# Side-chain changes in a minibinder against a Desulfonatronum STAS domain

How do you cover nonpolar side chains on a helical surface when polar and charged groups sit right beside them? This site on a STAS domain-containing protein from Desulfonatronum posed that problem. Taking water away from hydrocarbon is generally favorable, but a charge that loses its water needs another partner.

Target sequence: MGEWSISAPDPSTRLLMLSGRWGVEGAEELHRGFTQALAQAVEVGAALHVDLGDIEDGDVTFFQLLVSVAKSLGPDGPRFMNIPESIMAKAEQMGFAPRHADGIFRKGVEDVQANLDRG

Starting binder: MTREEFKREIEEVRNSPEGDGEPPVVDLSRELTLSELFEKRAIFAFQMAKKNPEAREPILREYEEIYDEYEEIEERR

The two are predicted to dock like this:
């Protein structure tokens, strides 16, 4: 089952770090991680960042929860960081369109796309 | 939800026109049960996330496998 932790890399940021394999067994714990990270960020007016660098795998429940969290928070939604290529590819295969402007990883992908557009 | 309700929801998604719905919101102010996390609107929300008809059947099959795993978890409780 996957693990999560919360840290404060600076006073204006709360970082939810996710690692391991996330599926139906971990769905309640993953939701709890997002709930706690959001509560901490809201309490101090910080931005919420989500680091995916240590994710090994996720099933459809993992991606659906990420989509729902991003939808629920709207423009203040989390910035997803360090997305492994395998996770990005799986999101594309499942039809989540992660590289679109309205995709679940839009803030992290926007930085990469902006750089490519300048080139 | 029951297995019969789940199968009905899967069939509704399978027969739906492709994706002009939106993903469901999720309550981030309280703990949710596993059953609440798998409400039927979550399945419909994949229609918005998936604009590729070829992805629909793999996703629905994965949900069927997940439902089996969900039942095992609930039986252990």
């Amino acid at each position: 089952m996957g693990e999560w932790s919360i840290s404060a890399p600076d006073p204006s940021t709360r970082l939810l770090m996710l690692s391991g394999r996330w599926g139906v067994e971990g769905a309640e714990e993953l939701h709890r991680g997002f709930t706690q990270a959001l509560a901490q960020a809201v309490e101090v007016g910080a931005a919420l960042h989500v680091d995916l660098g240590d994710i090994e795998d996720g099933d459809v429940t993992f991606f659906q929860l990420l989509v729902s969290v991003a939808k629920s928070l709207g423009p203040d939604g989390p910035r997803f960081m360090n997305i492994p290529e395998s996770i990005m590819a799986k999101a594309e295969q499942m039809g989540f369109a992660p590289r679109h402007a309205d995709g679940i990883f839009r803030k992290g992908v926007e930085d990469v796309q902006a750089n490519l557009d300048r080139g | 939800m029951t297995r019969e309700e789940f199968k009905r929801e899967i069939e509704e998604v399978r027969n739906s026109p492709e994706g002009d719905g939106e993903p469901p919101v999720v309550d981030l102010s309280r703990e949710l049960t596993l059953s609440e996390l798998f409400e039927k609107r979550a399945i419909f929300a994949f229609q918005m996330a998936k604009k590729n008809p070829e992805a629909r059947e793999p996703i629905l099959r994965e949900y069927e496998e997940i439902y089996d795993e969900y039942e095992e978890i609930e039986e252990r409780r």

All structures and outcomes here were computed, and none was tested experimentally. Each trial changed the reference, meaning the best design up to that point, and was compared with it.

## Trial 1: L28I+A49G

L28I+A49G was expected to hurt and was dropped. In the binder's loop, I28 kept leucine's contacts with target L38, V69 and L73, while position 49 in helix 2 had no lasting contact either way. Glycine may have destabilized that helix, but the two changes were not separated.

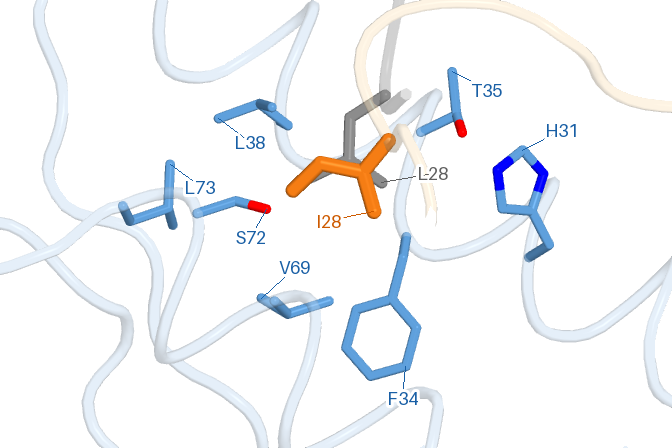
L28I near target L38, V69 and L73, with the old side chain gray, the new one orange and target residues blue. Throughout, dashed lines are the polar contacts of just the one model drawn; the text follows the consensus of the predictions, so the two can differ.

## Trial 2: L34A+A42V

L34A+A42V was expected to give a weaker binder, so the starting design stayed. In helix 2, A34 retained the backbone hydrogen bond to target E28 but no longer reached V24, and binder position 42 only grazed target Q64 before and after. Lost nonpolar contact is one plausible cause.

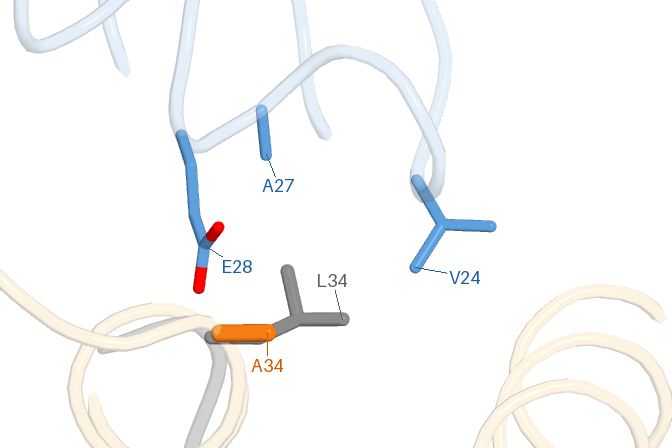
L34A beside target V24, A27 and E28.

## Trial 3: R41L

R41L was expected to help greatly and became the reference. The arginine in helix 2 had found no stable partner, whereas leucine settled against target T61, Q64 and L65, with a backbone hydrogen bond to Q64. Leucine probably filled a patch where a long, charged side chain was costly to bury.

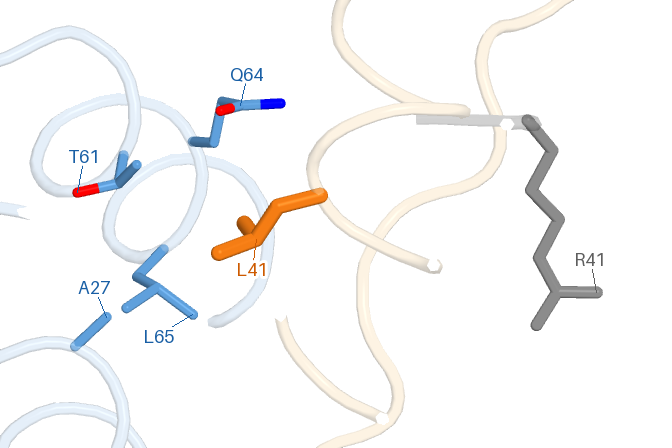
R41L among target T61, Q64 and L65, with the old binder laid onto the new pose.

## Trial 4: D27P+F44M

D27P+F44M was expected to make a stronger binder, and both changes were carried forward with R41L. Loop residue 27 kept its backbone hydrogen bond to target H31, and residue 44 in helix 2 still lay against target Q64 and V67. Elsewhere, binder E54 gained a salt bridge to target R99. Proline may have stiffened the loop, or flexible methionine may have fitted better, but neither was tested alone.

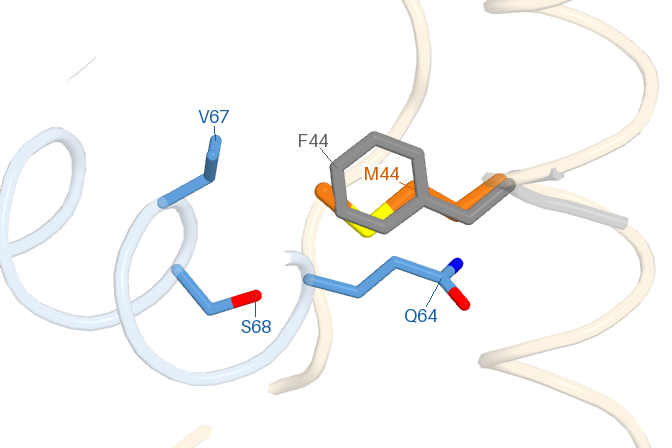
F44M next to target Q64, V67 and S68.

## Trial 5: L41D

L41D was expected to hurt badly, so leucine stayed. Aspartate held on to target Q64 but lost T61 and L65. A carboxylate here likely paid for shedding water without replacing leucine's nonpolar contact.

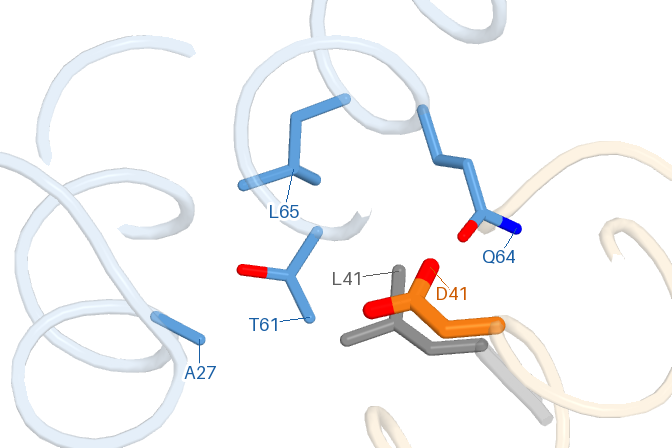
L41D facing target T61, Q64 and L65.

## Trial 6: L41S

With L41S, the design was expected to be a much weaker binder and was discarded. Serine only brushed target T61 and Q64 and did not reach L65. Because serine is neutral, this suggested that leucine's bulk and hydrophobicity mattered beyond simply removing a charge.

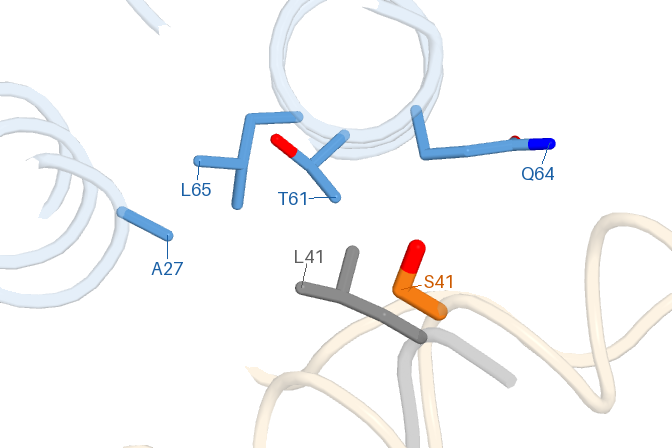
L41S with target T61, Q64 and L65.

## Trial 7: I73V

I73V was expected to make little difference and was not kept. The shorter side chain, near the end of helix 3, still met target E25 but let go of V24, a contact that appeared dispensable.

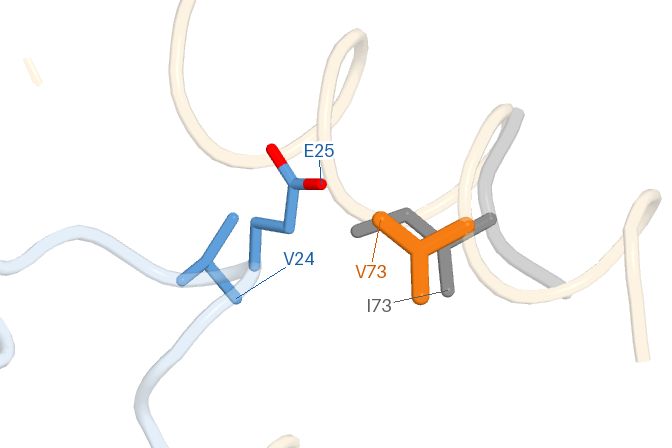
I73V alongside target V24 and E25.

## Trial 8: R30E+M44A

R30E+M44A was expected to hurt, leaving the reference in place. Loop position 30 only skimmed target H31 and T35 with either charge. Binder A44 lost target V67 and scarcely reached Q64. That missing packing is the more visible explanation, although the charge reversal could have contributed.

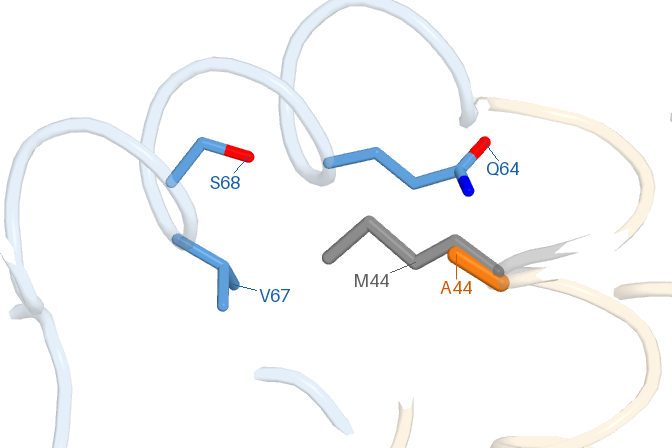
M44A opposite target Q64, V67 and S68.

## Trial 9: L32Y

L32Y was expected to leave binding about the same and was not adopted. Both side chains rested on target H31 from the binder's loop, and the aromatic ring found no additional partner.

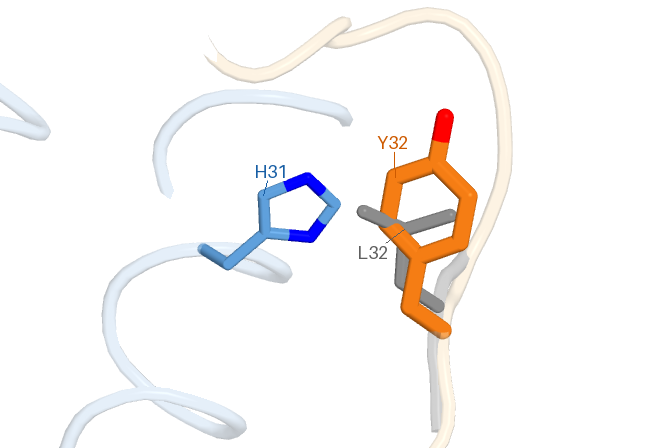
L32Y beside target H31.

## Trial 10: E31S+L37R

E31S+L37R was expected to weaken binding sharply and was rejected. In the loop, S31 lost the salt bridge to target R32. In helix 2, R37 kept target A27 and E28 but lost H31, whose hydrogen bond to binder P27 also disappeared. Arginine may have suited this close packing poorly, though its effect was not isolated.

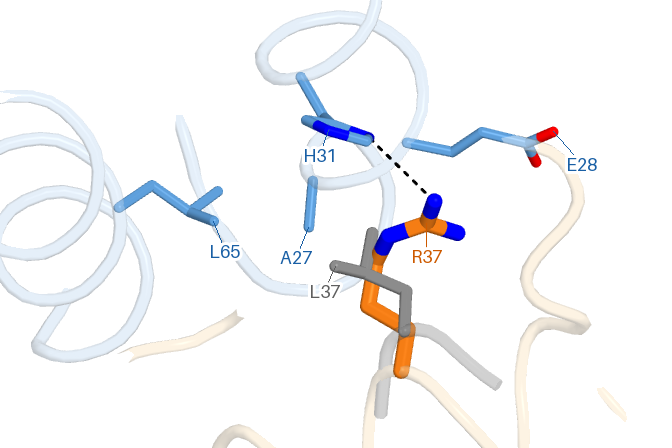
L37R amid target A27, E28, H31 and L65.

## Trial 11: E31P+E69R

E31P+E69R was expected neither to help nor to hurt, and the reference stood. Binder P31 gave up the salt bridge to target R32, while R69 in helix 3 exchanged contact with target V24 for a salt bridge to E25. The effects may have cancelled, or both bridges may have been worth little, as is common on wet surfaces.

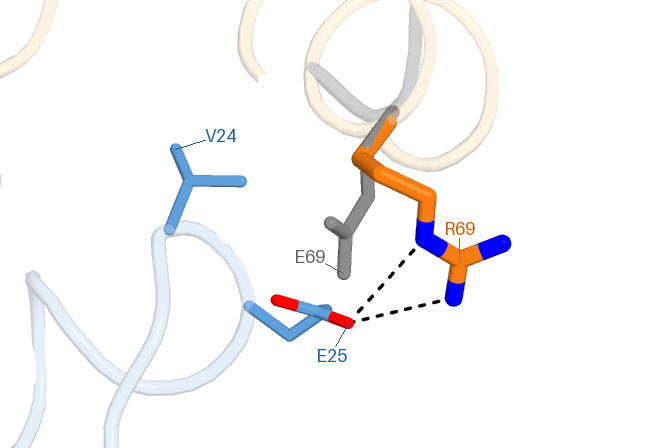
E69R near target V24 and E25.

## Trial 12: L28K+T33E

L28K+T33E was expected to produce a far weaker binder and was set aside. Lysine made hydrogen bonds to target S68 and S72, but brought a charge next to nonpolar L38 and V69. Binder E33, also in the loop, sat close to the like-charged target E28. Either mismatch could have outweighed the new hydrogen bonds.

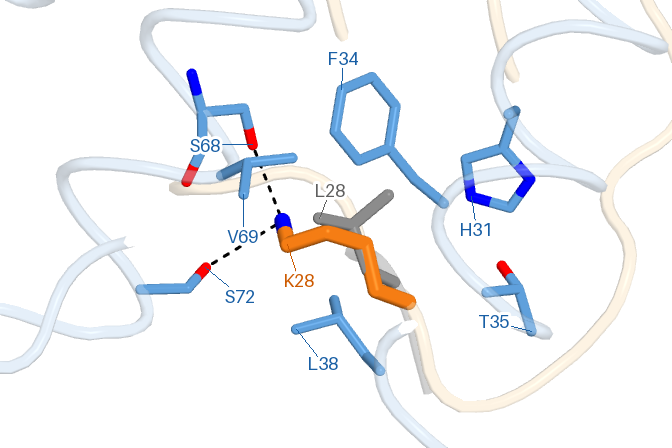
L28K among target L38, S68, V69 and S72.

## Trial 13: L28F+E31P

L28F+E31P was expected to bind about as well as the reference, which was retained. Phenylalanine kept target L38, S68 and V69 and added H31, F34, T35 and L65, while proline again removed the bridge to target R32. The pocket apparently had room for a ring, but the wider contact brought no net gain in this pairing.

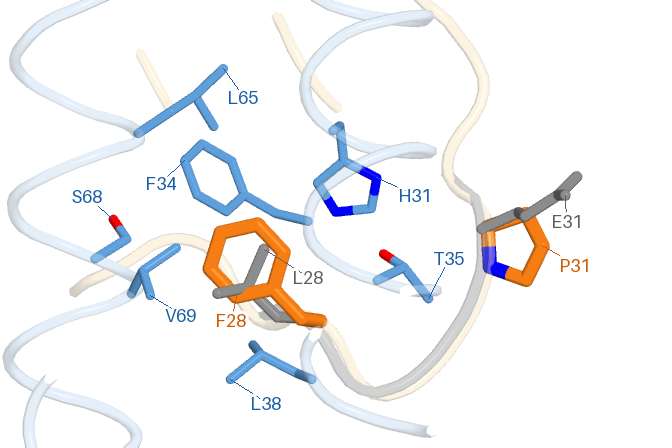
L28F+E31P with target H31, F34, T35, L38, L65, S68 and V69.

## Trial 14: L37N+M48Y

L37N+M48Y was expected to hurt severely, and neither change was kept. Binder N37 touched target H31 but lost A27 and E28. Farther along helix 2, Y48 traded methionine's contact with target F96 for packing on G95 and a hydrogen bond to its backbone. Both changes gave up packing, so either could have driven the decline.

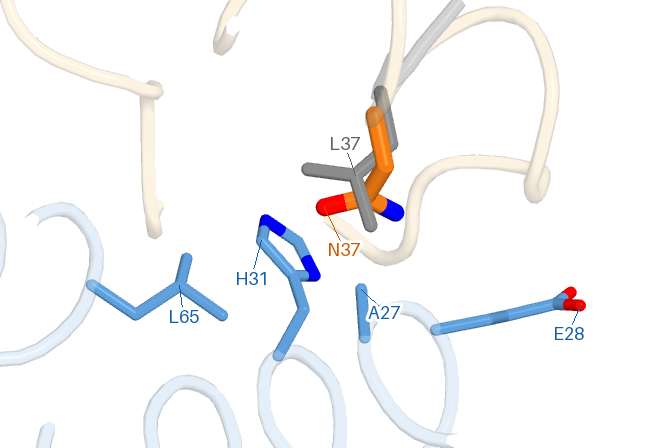
L37N near target A27, E28 and H31.

## Trial 15: K51Y

K51Y was expected to yield a weaker binder, so lysine remained. From helix 2, it had lain against target D102 and formed a salt bridge, whereas tyrosine made no persistent contact. This particular charge pair therefore seemed useful.

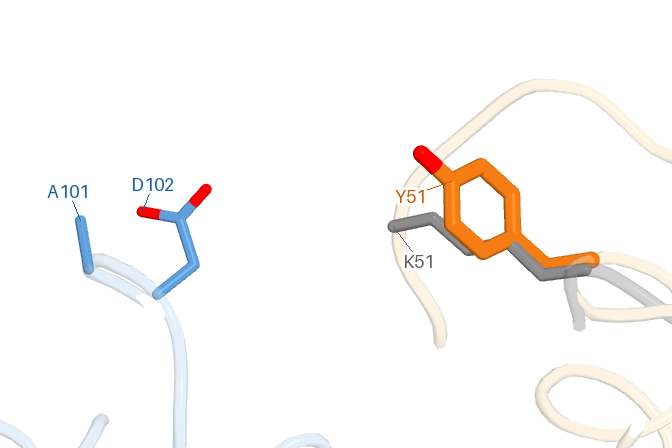
K51Y beside target A101 and D102.

## Trial 16: V25I

V25I was expected to be roughly neutral and was passed over. This loop residue met target S68 and K71 in both forms, so the extra carbon reached nothing new.

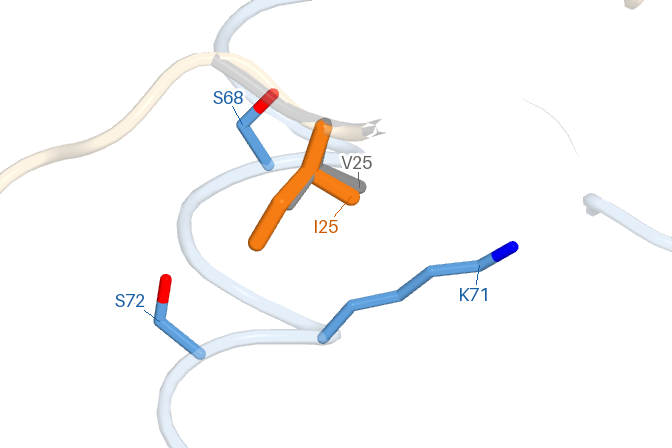
V25I next to target S68, K71 and S72.

## Trial 17: V25M

For V25M, no real shift in binding was expected, and valine stayed. Methionine added target V67 to the existing S68 and K71 contacts. The position seemed to tolerate several nonpolar shapes without rewarding greater reach.

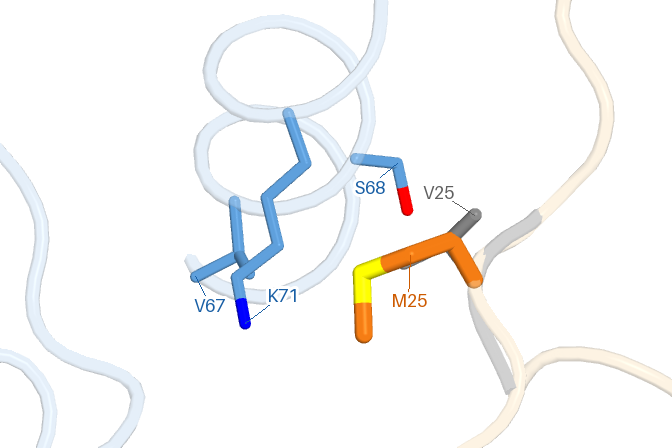
V25M alongside target V67, S68 and K71.

## Trial 18: I59V

I59V was expected to have little effect and was not carried forward. In helix 3, isoleucine had only grazed target V60 and M94, while valine sat against M94. The contacts did not explain why that firmer touch brought no benefit.

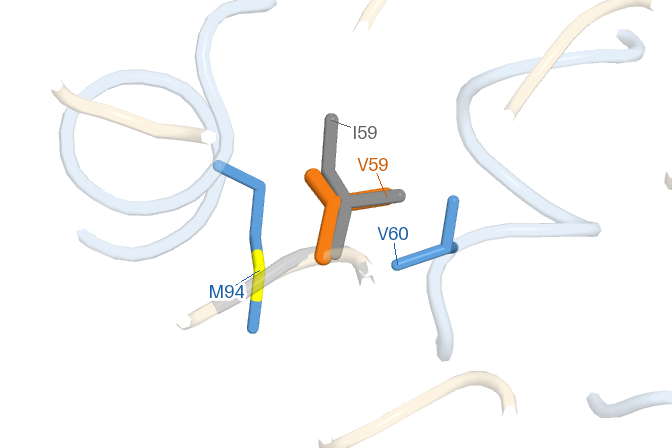
I59V near target V60 and M94.

## Trial 19: R30K

R30K was expected to leave binding essentially unchanged, and the reference held. Lysine preserved both the positive charge and the glancing contact with target H31 and T35, consistent with a peripheral loop position.

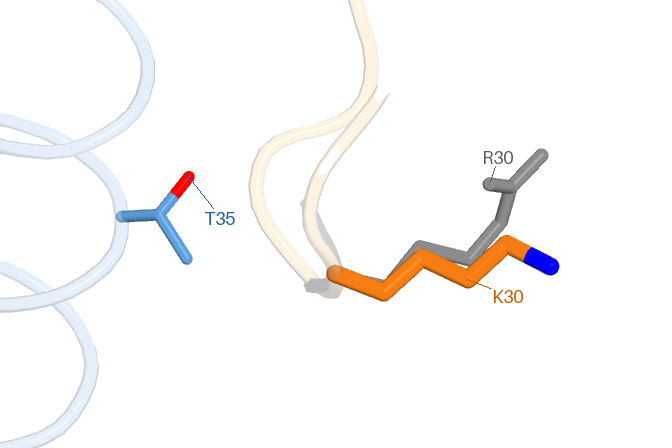
R30K beside target T35.

## The resulting design

The best design overall was R41L+D27P+F44M. It was expected to be a much stronger binder than the start, and its interface was predicted with confidence.

Final binder: MTREEFKREIEEVRNSPEGDGEPPVVPLSRELTLSELFEKLAIMAFQMAKKNPEAREPILREYEEIYDEYEEIEERR

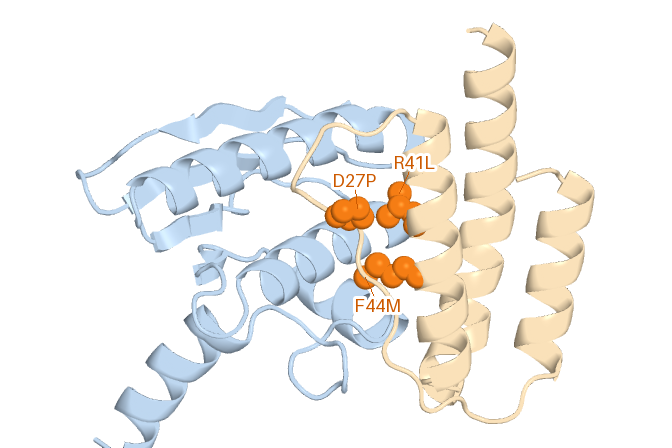
The whole final complex, with the target pale blue, the binder pale orange and side chains that differ from the start as orange spheres.

## What this target wants from a binder

Above all, the predictions favored leucine at binder position 41, against target T61, Q64 and L65. Arginine, aspartate and serine all fared far worse there. Another single change supported binder K51 as the partner of target D102.

Paired changes gave less direct support to the surrounding nonpolar residues. The favored designs had leucine or phenylalanine at binder position 28 against target L38 and V69, and leucines at 34 and 37 along the target helix bearing E28. They also had methionines at 44 and 48, against target V67 and F96 respectively, and proline at loop position 27.

The predictions argued against charged or small polar residues at binder positions 28, 37 and 41, and against trimming 34 or 44 to alanine, with only position 41 tested in isolation. Binder positions 25, 32, 59 and 73 accepted the swaps tried without improving. Extra contacts or hydrogen bonds alone were a poor guide, and the predictions favored keeping the central packing nonpolar and well filled.